# Working Through a Binder for the Flagellar Chaperone FliS

One isoleucine gives this site its character. It sits on a helix of the target, greasy and exposed, and four side chains from a single binder helix gather on it. The target is FliS, a flagellar secretion chaperone from Gammaproteobacteria, which in the cell keeps flagellin subunits from assembling too early. The binder is a small protein of 63 residues with three helices.

Target sequence: MGHEEALRAYRQVDTLRALESASPHRLVLMLMDGAERAIACARGHLMRGEPGPKGVQIGRAITLIEGLRSGLDHAQGGEIAGNLDALYLYLQQRLLLANLDGRVDLLDEVTVLLRQIRSAWEAIDPQIQPGATATRAESAPAIP

Starting binder sequence: MSEDERRFTRALRAFLVRQYGIDPDDEAIEEASRAVRRARERMLETEEGREIFERIRRLLGLR

The two are predicted to dock like this:
Amino acid sequence: MGHEEALRAYRQVDTLRALESASPHRLVLMLMDGAERAIACARGHLMRGEPGPKGVQIGRAITLIEGLRSGLDHAQGGEIAGNLDALYLYLQQRLLLANLDGRVDLLDEVTVLLRQIRSAWEAIDPQIQPGATATRAESAPAIP
Amino acid sequence: MSEDERRFTRALRAFLVRQYGIDPDDEAIEEASRAVRRARERMLETEEGREIFERIRRLLGLR
Repeated sequence: MGHEEALRAYRQVDTLRALESASPHRLVLMLMDGAERAIACARGHLMRGEPGPKGVQIGRAITLIEGLRSGLDHAQGGEIAGNLDALYLYLQQRLLLANLDGRVDLLDEVTVLLRQIRSAWEAIDPQIQPGATATRAESAPAIP
Repeated sequence: MSEDERRFTRALRAFLVRQYGIDPDDEAIEEASRAVRRARERMLETEEGREIFERIRRLLGLR
């Protein structure tokens, strides 16, 4: 639902094949990167006085963040899932306000917060996926 | 680090294991915990953020 809509928005920025092969950890990173890029594009449009394209990019960022929200399993995520859900919703509402008021400072606030969370996520080594390195077992070389 | 911060960090590690199958090293989980707590504090400095946080907690049955 919201997850698939976020993937479609991402597809307009990045390739579908990368998303289909991405680990859950990488998928989260790709959604965050896509949202940051959309916000940066919206910022440029705002500075150039281009409200239509600004709104498109802000909408894209909101959809990508919705993908992050839709990935939360509240039945098993408890307090943490609730905290992240609230944080993501807050970012979406700040983006809506930034669009309505033409305020670059709100775009920058969301960028700073999202970048901080992404940086921490990026620093996490997804070593829990040990099969990723082992599955590189090659087929016989086809080229002599 | 306070007891509340250690509890949050343990909860975050458990969340990452359950939701994503990731068990980060101690340094990474501490940095992630700090980033989430910091962002939450920024959110809670606004009235809108406080309303969102409280609404989500109520909807999810968290106290």

The isoleucine is I80 of the target, and binder residues F8, A11, L12 and F15, all on helix 1, pack against it. Further along, binder L16 and Y20 meet the target's W121. Helix 2 runs over target L87, L113 and I117, and helix 3 reaches from Y90 to H74.

Everything below is computed, not measured: a structure prediction model supplies the poses, and its interface score, not a laboratory assay, decides each outcome. Each step changes the template, the best design so far, and is compared with it.

## Helix 1 over I80

Step 1. F15 lies mid-helix and touches the target's L72, G77, I80, A81 and L84. Will the target be bound less tightly after F15L?

Result: Yes, far less tightly, by prediction. The template stays. The model gives no pose reliable enough to show what L15 touches. Leucine is still greasy but has no aromatic ring, so the likely loss is the broad, flat surface that covered five target residues.

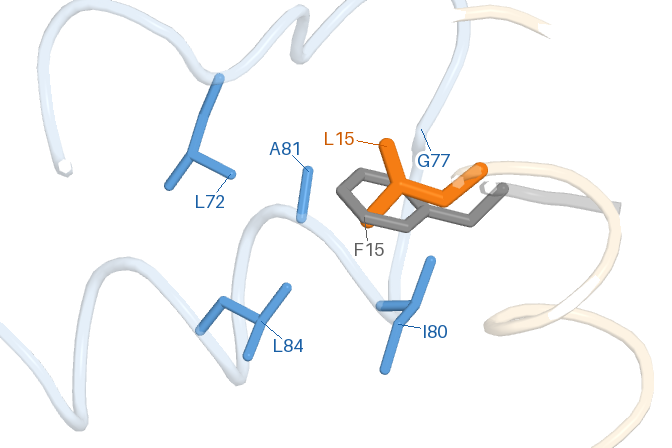
Close-up of F15L, with the old side chain in gray, the new one in orange and target residues L72, G77, I80, A81 and L84 in blue. Throughout, dashed lines are the polar contacts of just the one model drawn; the description keeps to bonds found in a majority of the models.

Step 2. Three changes arrive together. L12 packs on target I80, R40 on helix 2 hydrogen-bonds to target N83, and E48 at the start of helix 3 has only slight contact with target Q93 and R94. Judge the L12E + R40I + E48V variant: does binding to the target drop?

Result: Yes, the predicted drop is large, and the template is kept. No dependable pose comes back. A negative charge facing I80 and a lost hydrogen bond to N83 are both plausible causes, but this step cannot separate them.

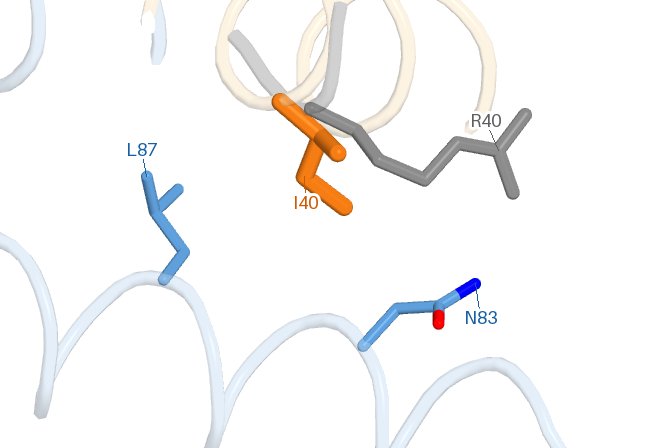
Close-up of R40I, one of the three changes, beside target residues N83 and L87.

Step 3. Back at position 15, the phenylalanine still covers target L72, G77, I80, A81 and L84. Does F15V leave binding unchanged?

Result: No, predicted binding goes down, and steeply. F15 remains in the template. The contacts of V15 cannot be read with confidence. Valine is smaller than leucine as well as lacking the ring, so the inference from F15L carries over: too little side chain to fill the space.

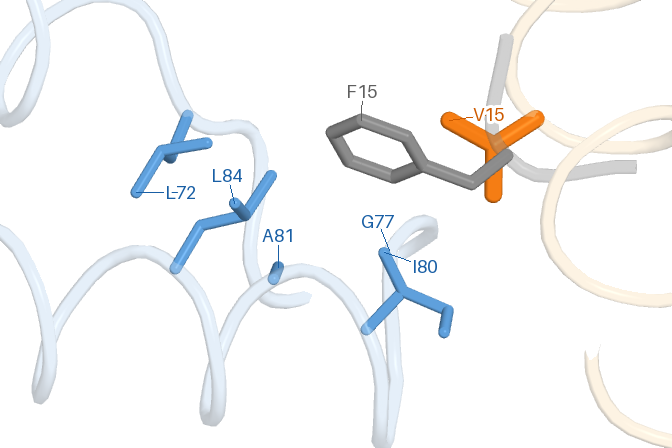
Close-up of F15V, laid onto the template's pose, with target residues L72, G77, I80, A81 and L84.

Step 4. The same phenylalanine, with the same five target neighbors, is now exchanged for a charged residue. Does the F15E variant show enhanced affinity over the running best?

Result: No, its predicted affinity is much diminished, so the template does not change. Again the model settles on no trustworthy pose. Glutamate would bring a negative charge to a mostly greasy patch, which probably costs more than any new contact returns.

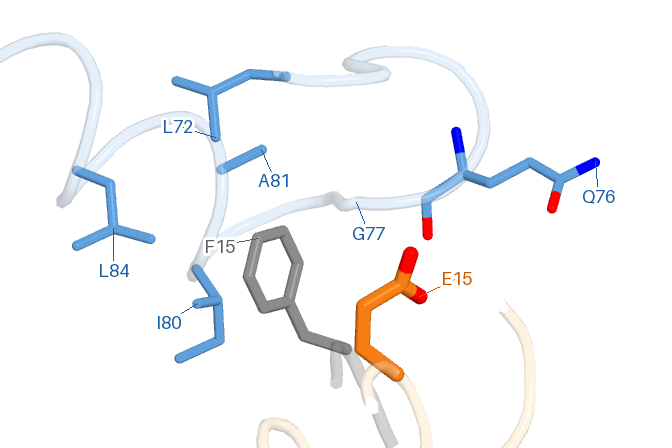
Close-up of F15E, laid onto the template's pose, with target residues L72, Q76, G77, I80, A81 and L84.

## Helix 2 by A120, and helix 1 again

Step 5. E31 sits near the start of helix 2, where it only brushes the target's A120. Should I expect E31S to boost binding?

Result: No, expect no real change; the prediction is about level, and E31 is retained. S31 has the same faint contact with A120. With so little interaction before or after, a small polar residue and a charged one seem interchangeable here.

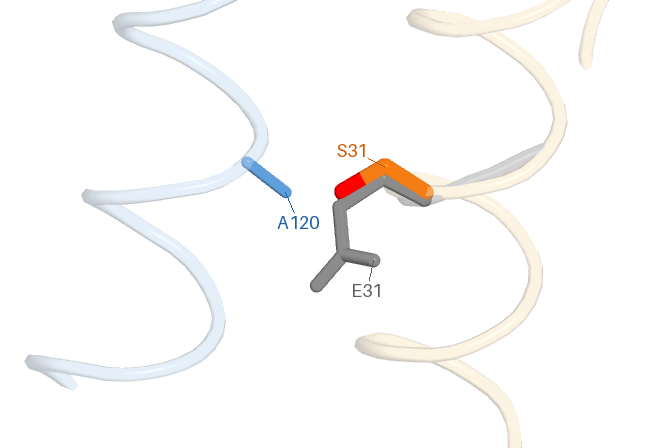
Close-up of E31S, near target residue A120.

Step 6. F8, one end of the row on helix 1, packs on target I80. Will the target be bound less tightly after F8M?

Result: Yes, far less tightly in the model's estimate, and the template stands. M8 makes only marginal contact with target I80 and N83. Binder R18 gains packing on target Q76 and I56 gains L89, but R40 loses its hydrogen bond to N83. The likely reason is that the slim, flexible methionine covers I80 less well than an aromatic ring.

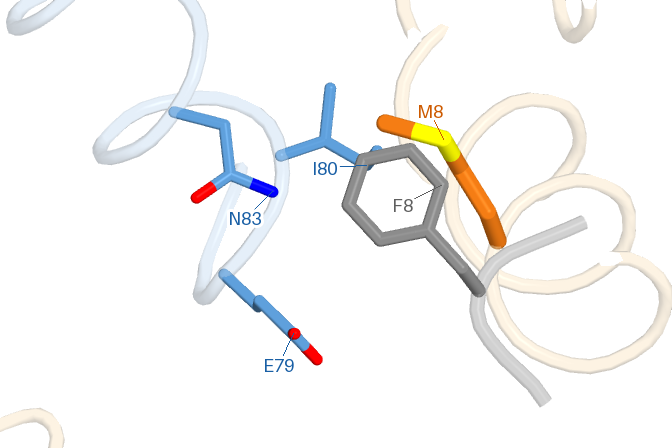
Close-up of F8M, with target residues E79, I80 and N83.

Step 7. L12 sits between F8 and F15 and packs on target I80. Judge the L12Y variant: does binding to the target drop?

Result: Yes, a large drop is predicted, and L12 is kept. No pose is firm enough to describe Y12. Tyrosine is bulkier than leucine and carries a polar hydroxyl, so it may not fit where leucine does.

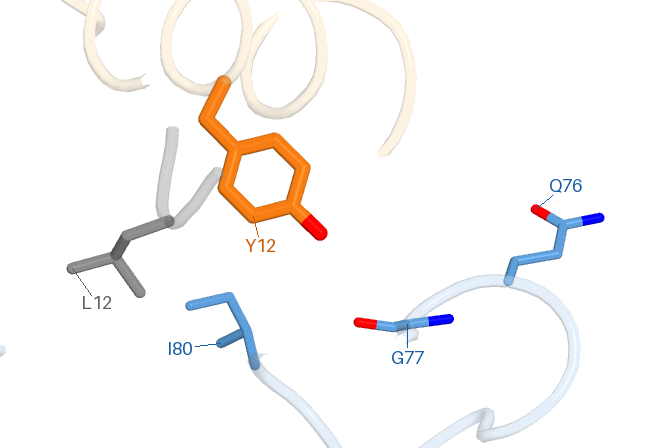
Close-up of L12Y, laid onto the template's pose, with target residues Q76, G77 and I80.

Step 8. F8 comes up again, with its packing on target I80. Does F8A leave binding unchanged?

Result: No, predicted binding goes down by a wide margin. The template is still the one to beat. The contacts of A8 are left unresolved. Alanine removes nearly the whole side chain, and the cover over I80 probably goes with it.

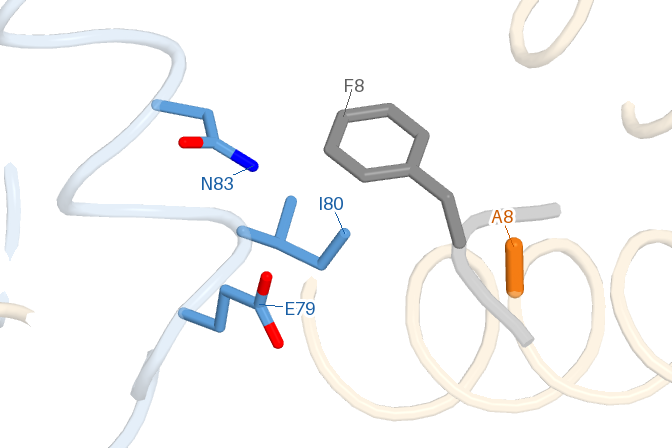
Close-up of F8A, with target residues E79, I80 and N83.

Step 9. Three changes span the binder: F15 on its five-residue patch, P24 in the loop after helix 1, packing on target I124, and L60 near the end of helix 3, packing on target H74. Does the F15K + P24G + L60I variant show enhanced affinity over the running best?

Result: No, it is predicted to be greatly diminished, and none of the three is adopted. The pose is too uncertain to read. F15L, F15V and F15E each did similar harm alone, so a charged lysine there is a fair suspect, though the shares of P24G and L60I stay unknown.

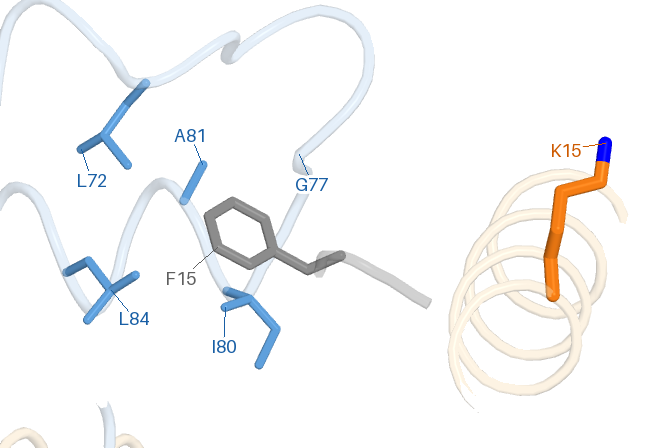
Close-up of F15K, one of the three changes, laid onto the template's pose with target residues L72, G77, I80, A81 and L84.

## Helix 3, from R94 to H74

Step 10. L60 packs on the target's H74 as helix 3 comes to its end. Should I expect L60Y to boost binding?

Result: Yes, a boost is likely according to the model, and L60Y joins the template. Y60 packs on the same H74. An aromatic ring with a hydroxyl probably suits a histidine, itself both aromatic and polar, better than a purely greasy side chain.

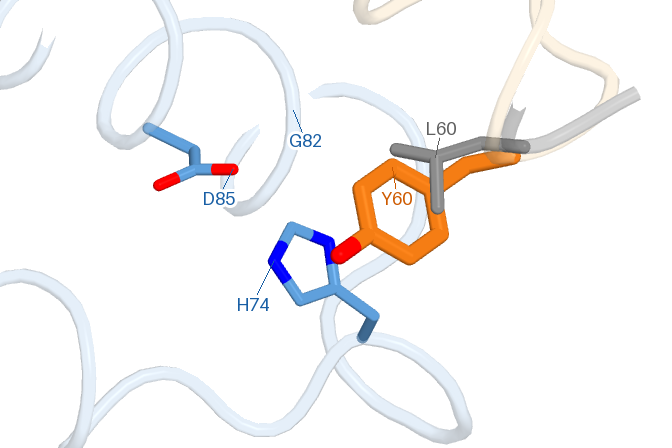
Close-up of L60Y, with target residues H74, G82 and D85.

Step 11. In the new template, E48 forms a salt bridge with target R94. Will the target be bound less tightly after E48L?

Result: No, about equally tightly, as far as the prediction goes, so E48 is retained. L48 gives up the salt bridge and packs on target Y90 instead. One kind of contact appears to pay for the other.

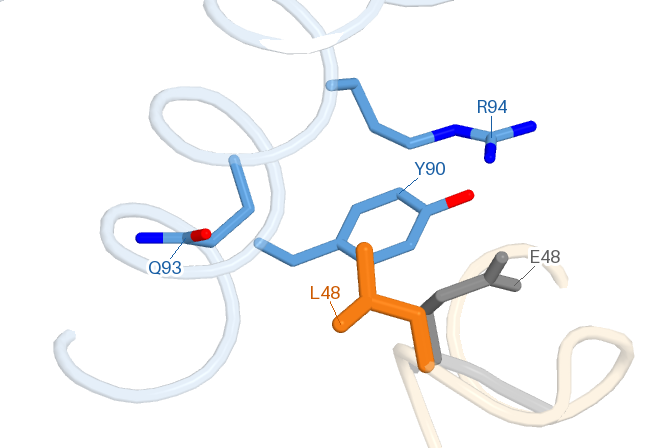
Close-up of E48L, with target residues Y90, Q93 and R94.

Step 12. Three packing residues change at once: F8 on target I80, F15 on target L72, G77, I80, A81 and L84, and M43 on helix 2, which packs on target A86, L87 and Y90. Judge the F8W + F15Y + M43E variant: does binding to the target drop?

Result: Yes, a steep drop is predicted, and the template holds. The model commits to no clear pose. A charged glutamate in place of M43 looks costly beside greasy L87, yet nothing here isolates it from the two aromatic swaps.

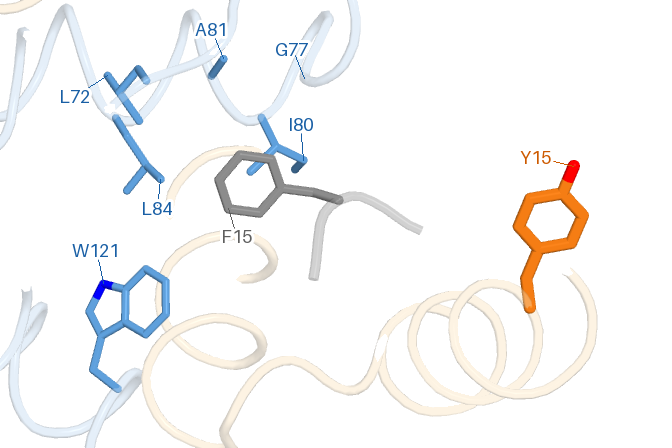
Close-up of F15Y, one of the three changes, laid onto the template's pose with target residues L72, G77, I80, A81, L84 and W121.

Step 13. R63 is the binder's last residue and has no lasting contact with the target. Does R63D leave binding unchanged?

Result: No, predicted binding goes up, and R63D is carried forward. D63 has no lasting contact either. The change reverses a charge, but the contacts do not explain the gain.

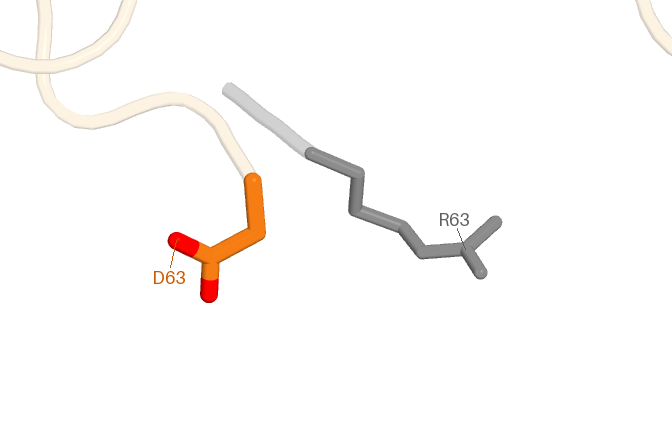
Close-up of R63D, where no target residue is close enough to be drawn.

## I80 and H74 revisited

Step 14. L12, still packed on target I80, now changes alone to the glutamate that appeared earlier in a group of three. Does the L12E variant show enhanced affinity over the running best?

Result: No, predicted affinity is severely diminished, and L12 stays. E12 yields no pose worth interpreting. Charge against a greasy isoleucine is the probable trouble. This change alone is enough for a large loss, so the earlier triple says little about R40I or E48V.

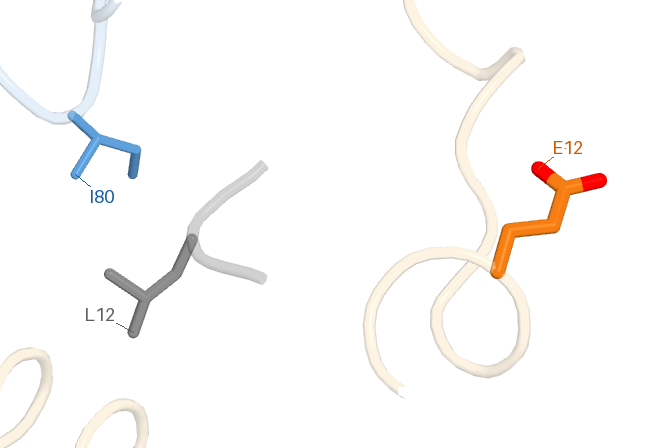
Close-up of L12E, laid onto the template's pose, with target residue I80.

Step 15. Y60, now part of the template, packs on target H74. Should I expect Y60F to boost binding?

Result: No, expect a decline, plain but not drastic, in the predicted binding. Y60 is kept. F60 still packs on H74, so the ring remains and only the hydroxyl is gone. That suggests the polar group contributes part of tyrosine's advantage.

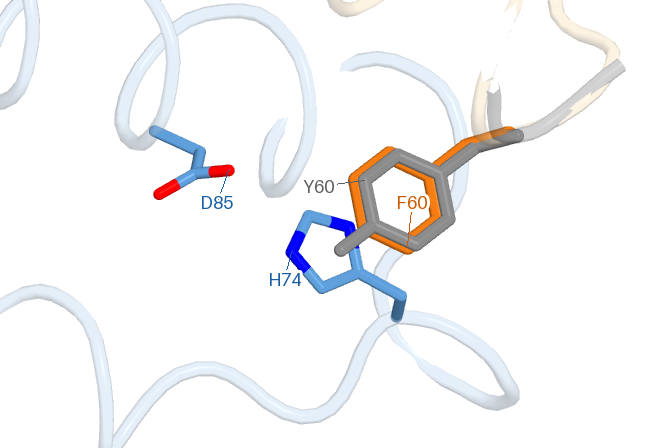
Close-up of Y60F, with target residues H74 and D85.

## Toward W121 and L113

Step 16. V17 on helix 1 has no steady target contact, I22 in the following loop packs on target H25 and P126, and Y60 packs on target H74. Will the target be bound less tightly after V17R + I22L + Y60L?

Result: Yes, less tightly, the model predicts, and the template is unchanged. R17 still finds no steady partner. L22 adds target W121 and I124 to its contacts, L60 keeps H74, and R18 gains packing on Q76. More contacts, then, do not bring a better prediction. Losing tyrosine's ring and hydroxyl at position 60 may weigh most, given Y60F, but the three are not separated.

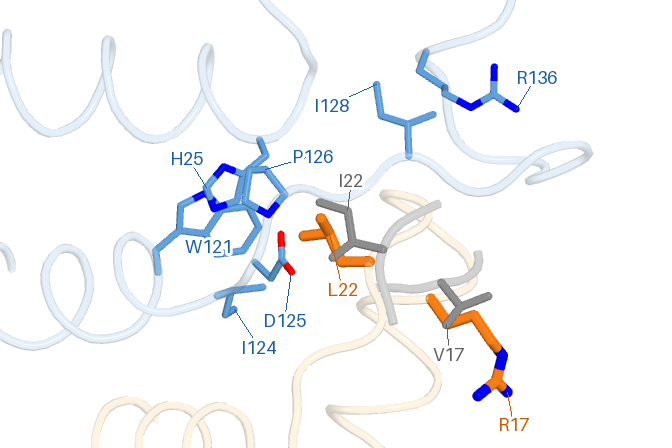
Close-up of V17R and I22L, with target residues H25, W121, I124, D125, P126, I128 and R136.

Step 17. L16 on helix 1 packs on target W121, R42 on helix 2 packs on target L113, and L59 on helix 3 has no steady target contact. Judge the L16F + R42E + L59K variant: does binding to the target drop?

Result: No, it climbs in the prediction, and all three changes enter the template. F16 packs on both W121 and I124, E42 stays on L113, and K59 still touches nothing steadily. Y20 gains a hydrogen bond to W121 and packing on H25, while I22 gains I124. F15 loses A81, Q19 loses D73 and A28 loses I124. The larger aromatic at position 16 is a reasonable source of the gain, but no single change has earned the credit.

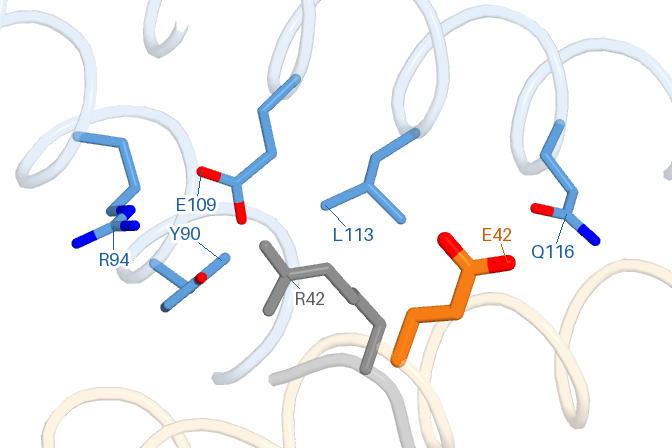
Close-up of R42E, one of the three changes, with target residues Y90, R94, E109, L113 and Q116.

Step 18. F15 now packs on target L72, I80 and L84, E42 on L113, and M43 on A86, L87 and Y90. Does F15Q + E42R + M43Y leave binding unchanged?

Result: No, predicted binding goes down heavily, and the template survives intact. Q15 keeps only I80. R42 remains on L113, and Y43 keeps its three partners while adding a hydrogen bond to the backbone of N83. Since positions 42 and 43 hold their contacts, the polar, ringless glutamine is the likelier weak point, though this remains a joint result.

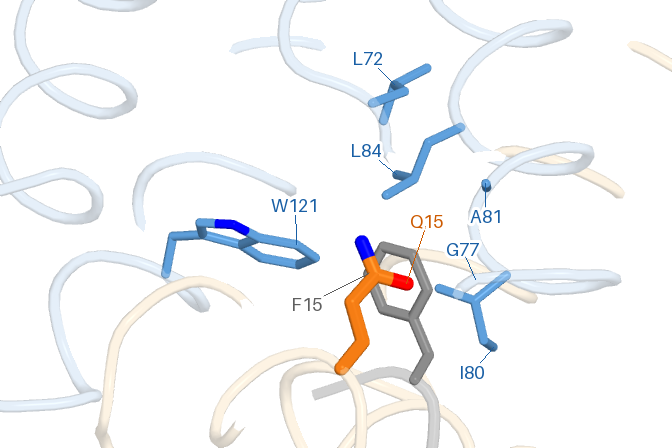
Close-up of F15Q, one of the three changes, with target residues L72, G77, I80, A81, L84 and W121.

## The finished interface

The best design is the template as step 17 left it. It differs from the start by L16F, R42E, L59K, L60Y and R63D, and is predicted to bind far better than the starting design.

Final binder sequence: MSEDERRFTRALRAFFVRQYGIDPDDEAIEEASRAVRRAREEMLETEEGREIFERIRRKYGLD

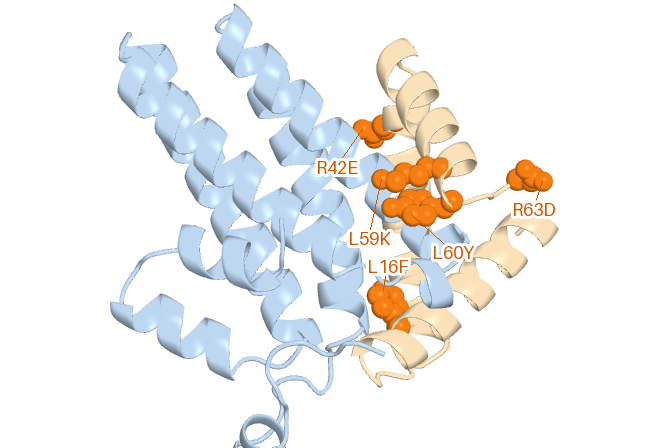
The whole final complex, with the target in pale blue, the binder in pale orange and the side chains that differ from the start as orange spheres.

## What this target wants from a binder

The predictions put the heart of the interface on helix 1, against target I80 and its greasy neighbors. Position 15 favors phenylalanine: leucine, valine and glutamate each fail badly alone, and lysine, tyrosine and glutamine appear only in joint steps that also fail. Position 8 favors phenylalanine over methionine or alanine, while tryptophan is untested on its own. Position 12 favors leucine, with both a bulkier tyrosine and a charged glutamate predicted to cost a great deal.

At target H74, position 60 favors tyrosine. Leucine and phenylalanine both do worse in single comparisons, which points to a ring and a hydroxyl together. Near target W121 and I124, an aromatic at position 16 looks promising, but its support comes from a joint step with R42E and L59K.

The edges are more forgiving. Position 31 accepts glutamate or serine, and position 48 accepts a salt bridge to R94 or packing on Y90. R63D helps in the prediction without a contact to explain it. R40, M43, I22 and P24 were changed only in company, so their own worth is unsettled.

What the predictions advise against is clearest over I80: charge at positions 12 and 15, and shrunken side chains at positions 8 and 15. They also warn against counting contacts as a guide, since a variant can gain several and still be predicted to bind less well.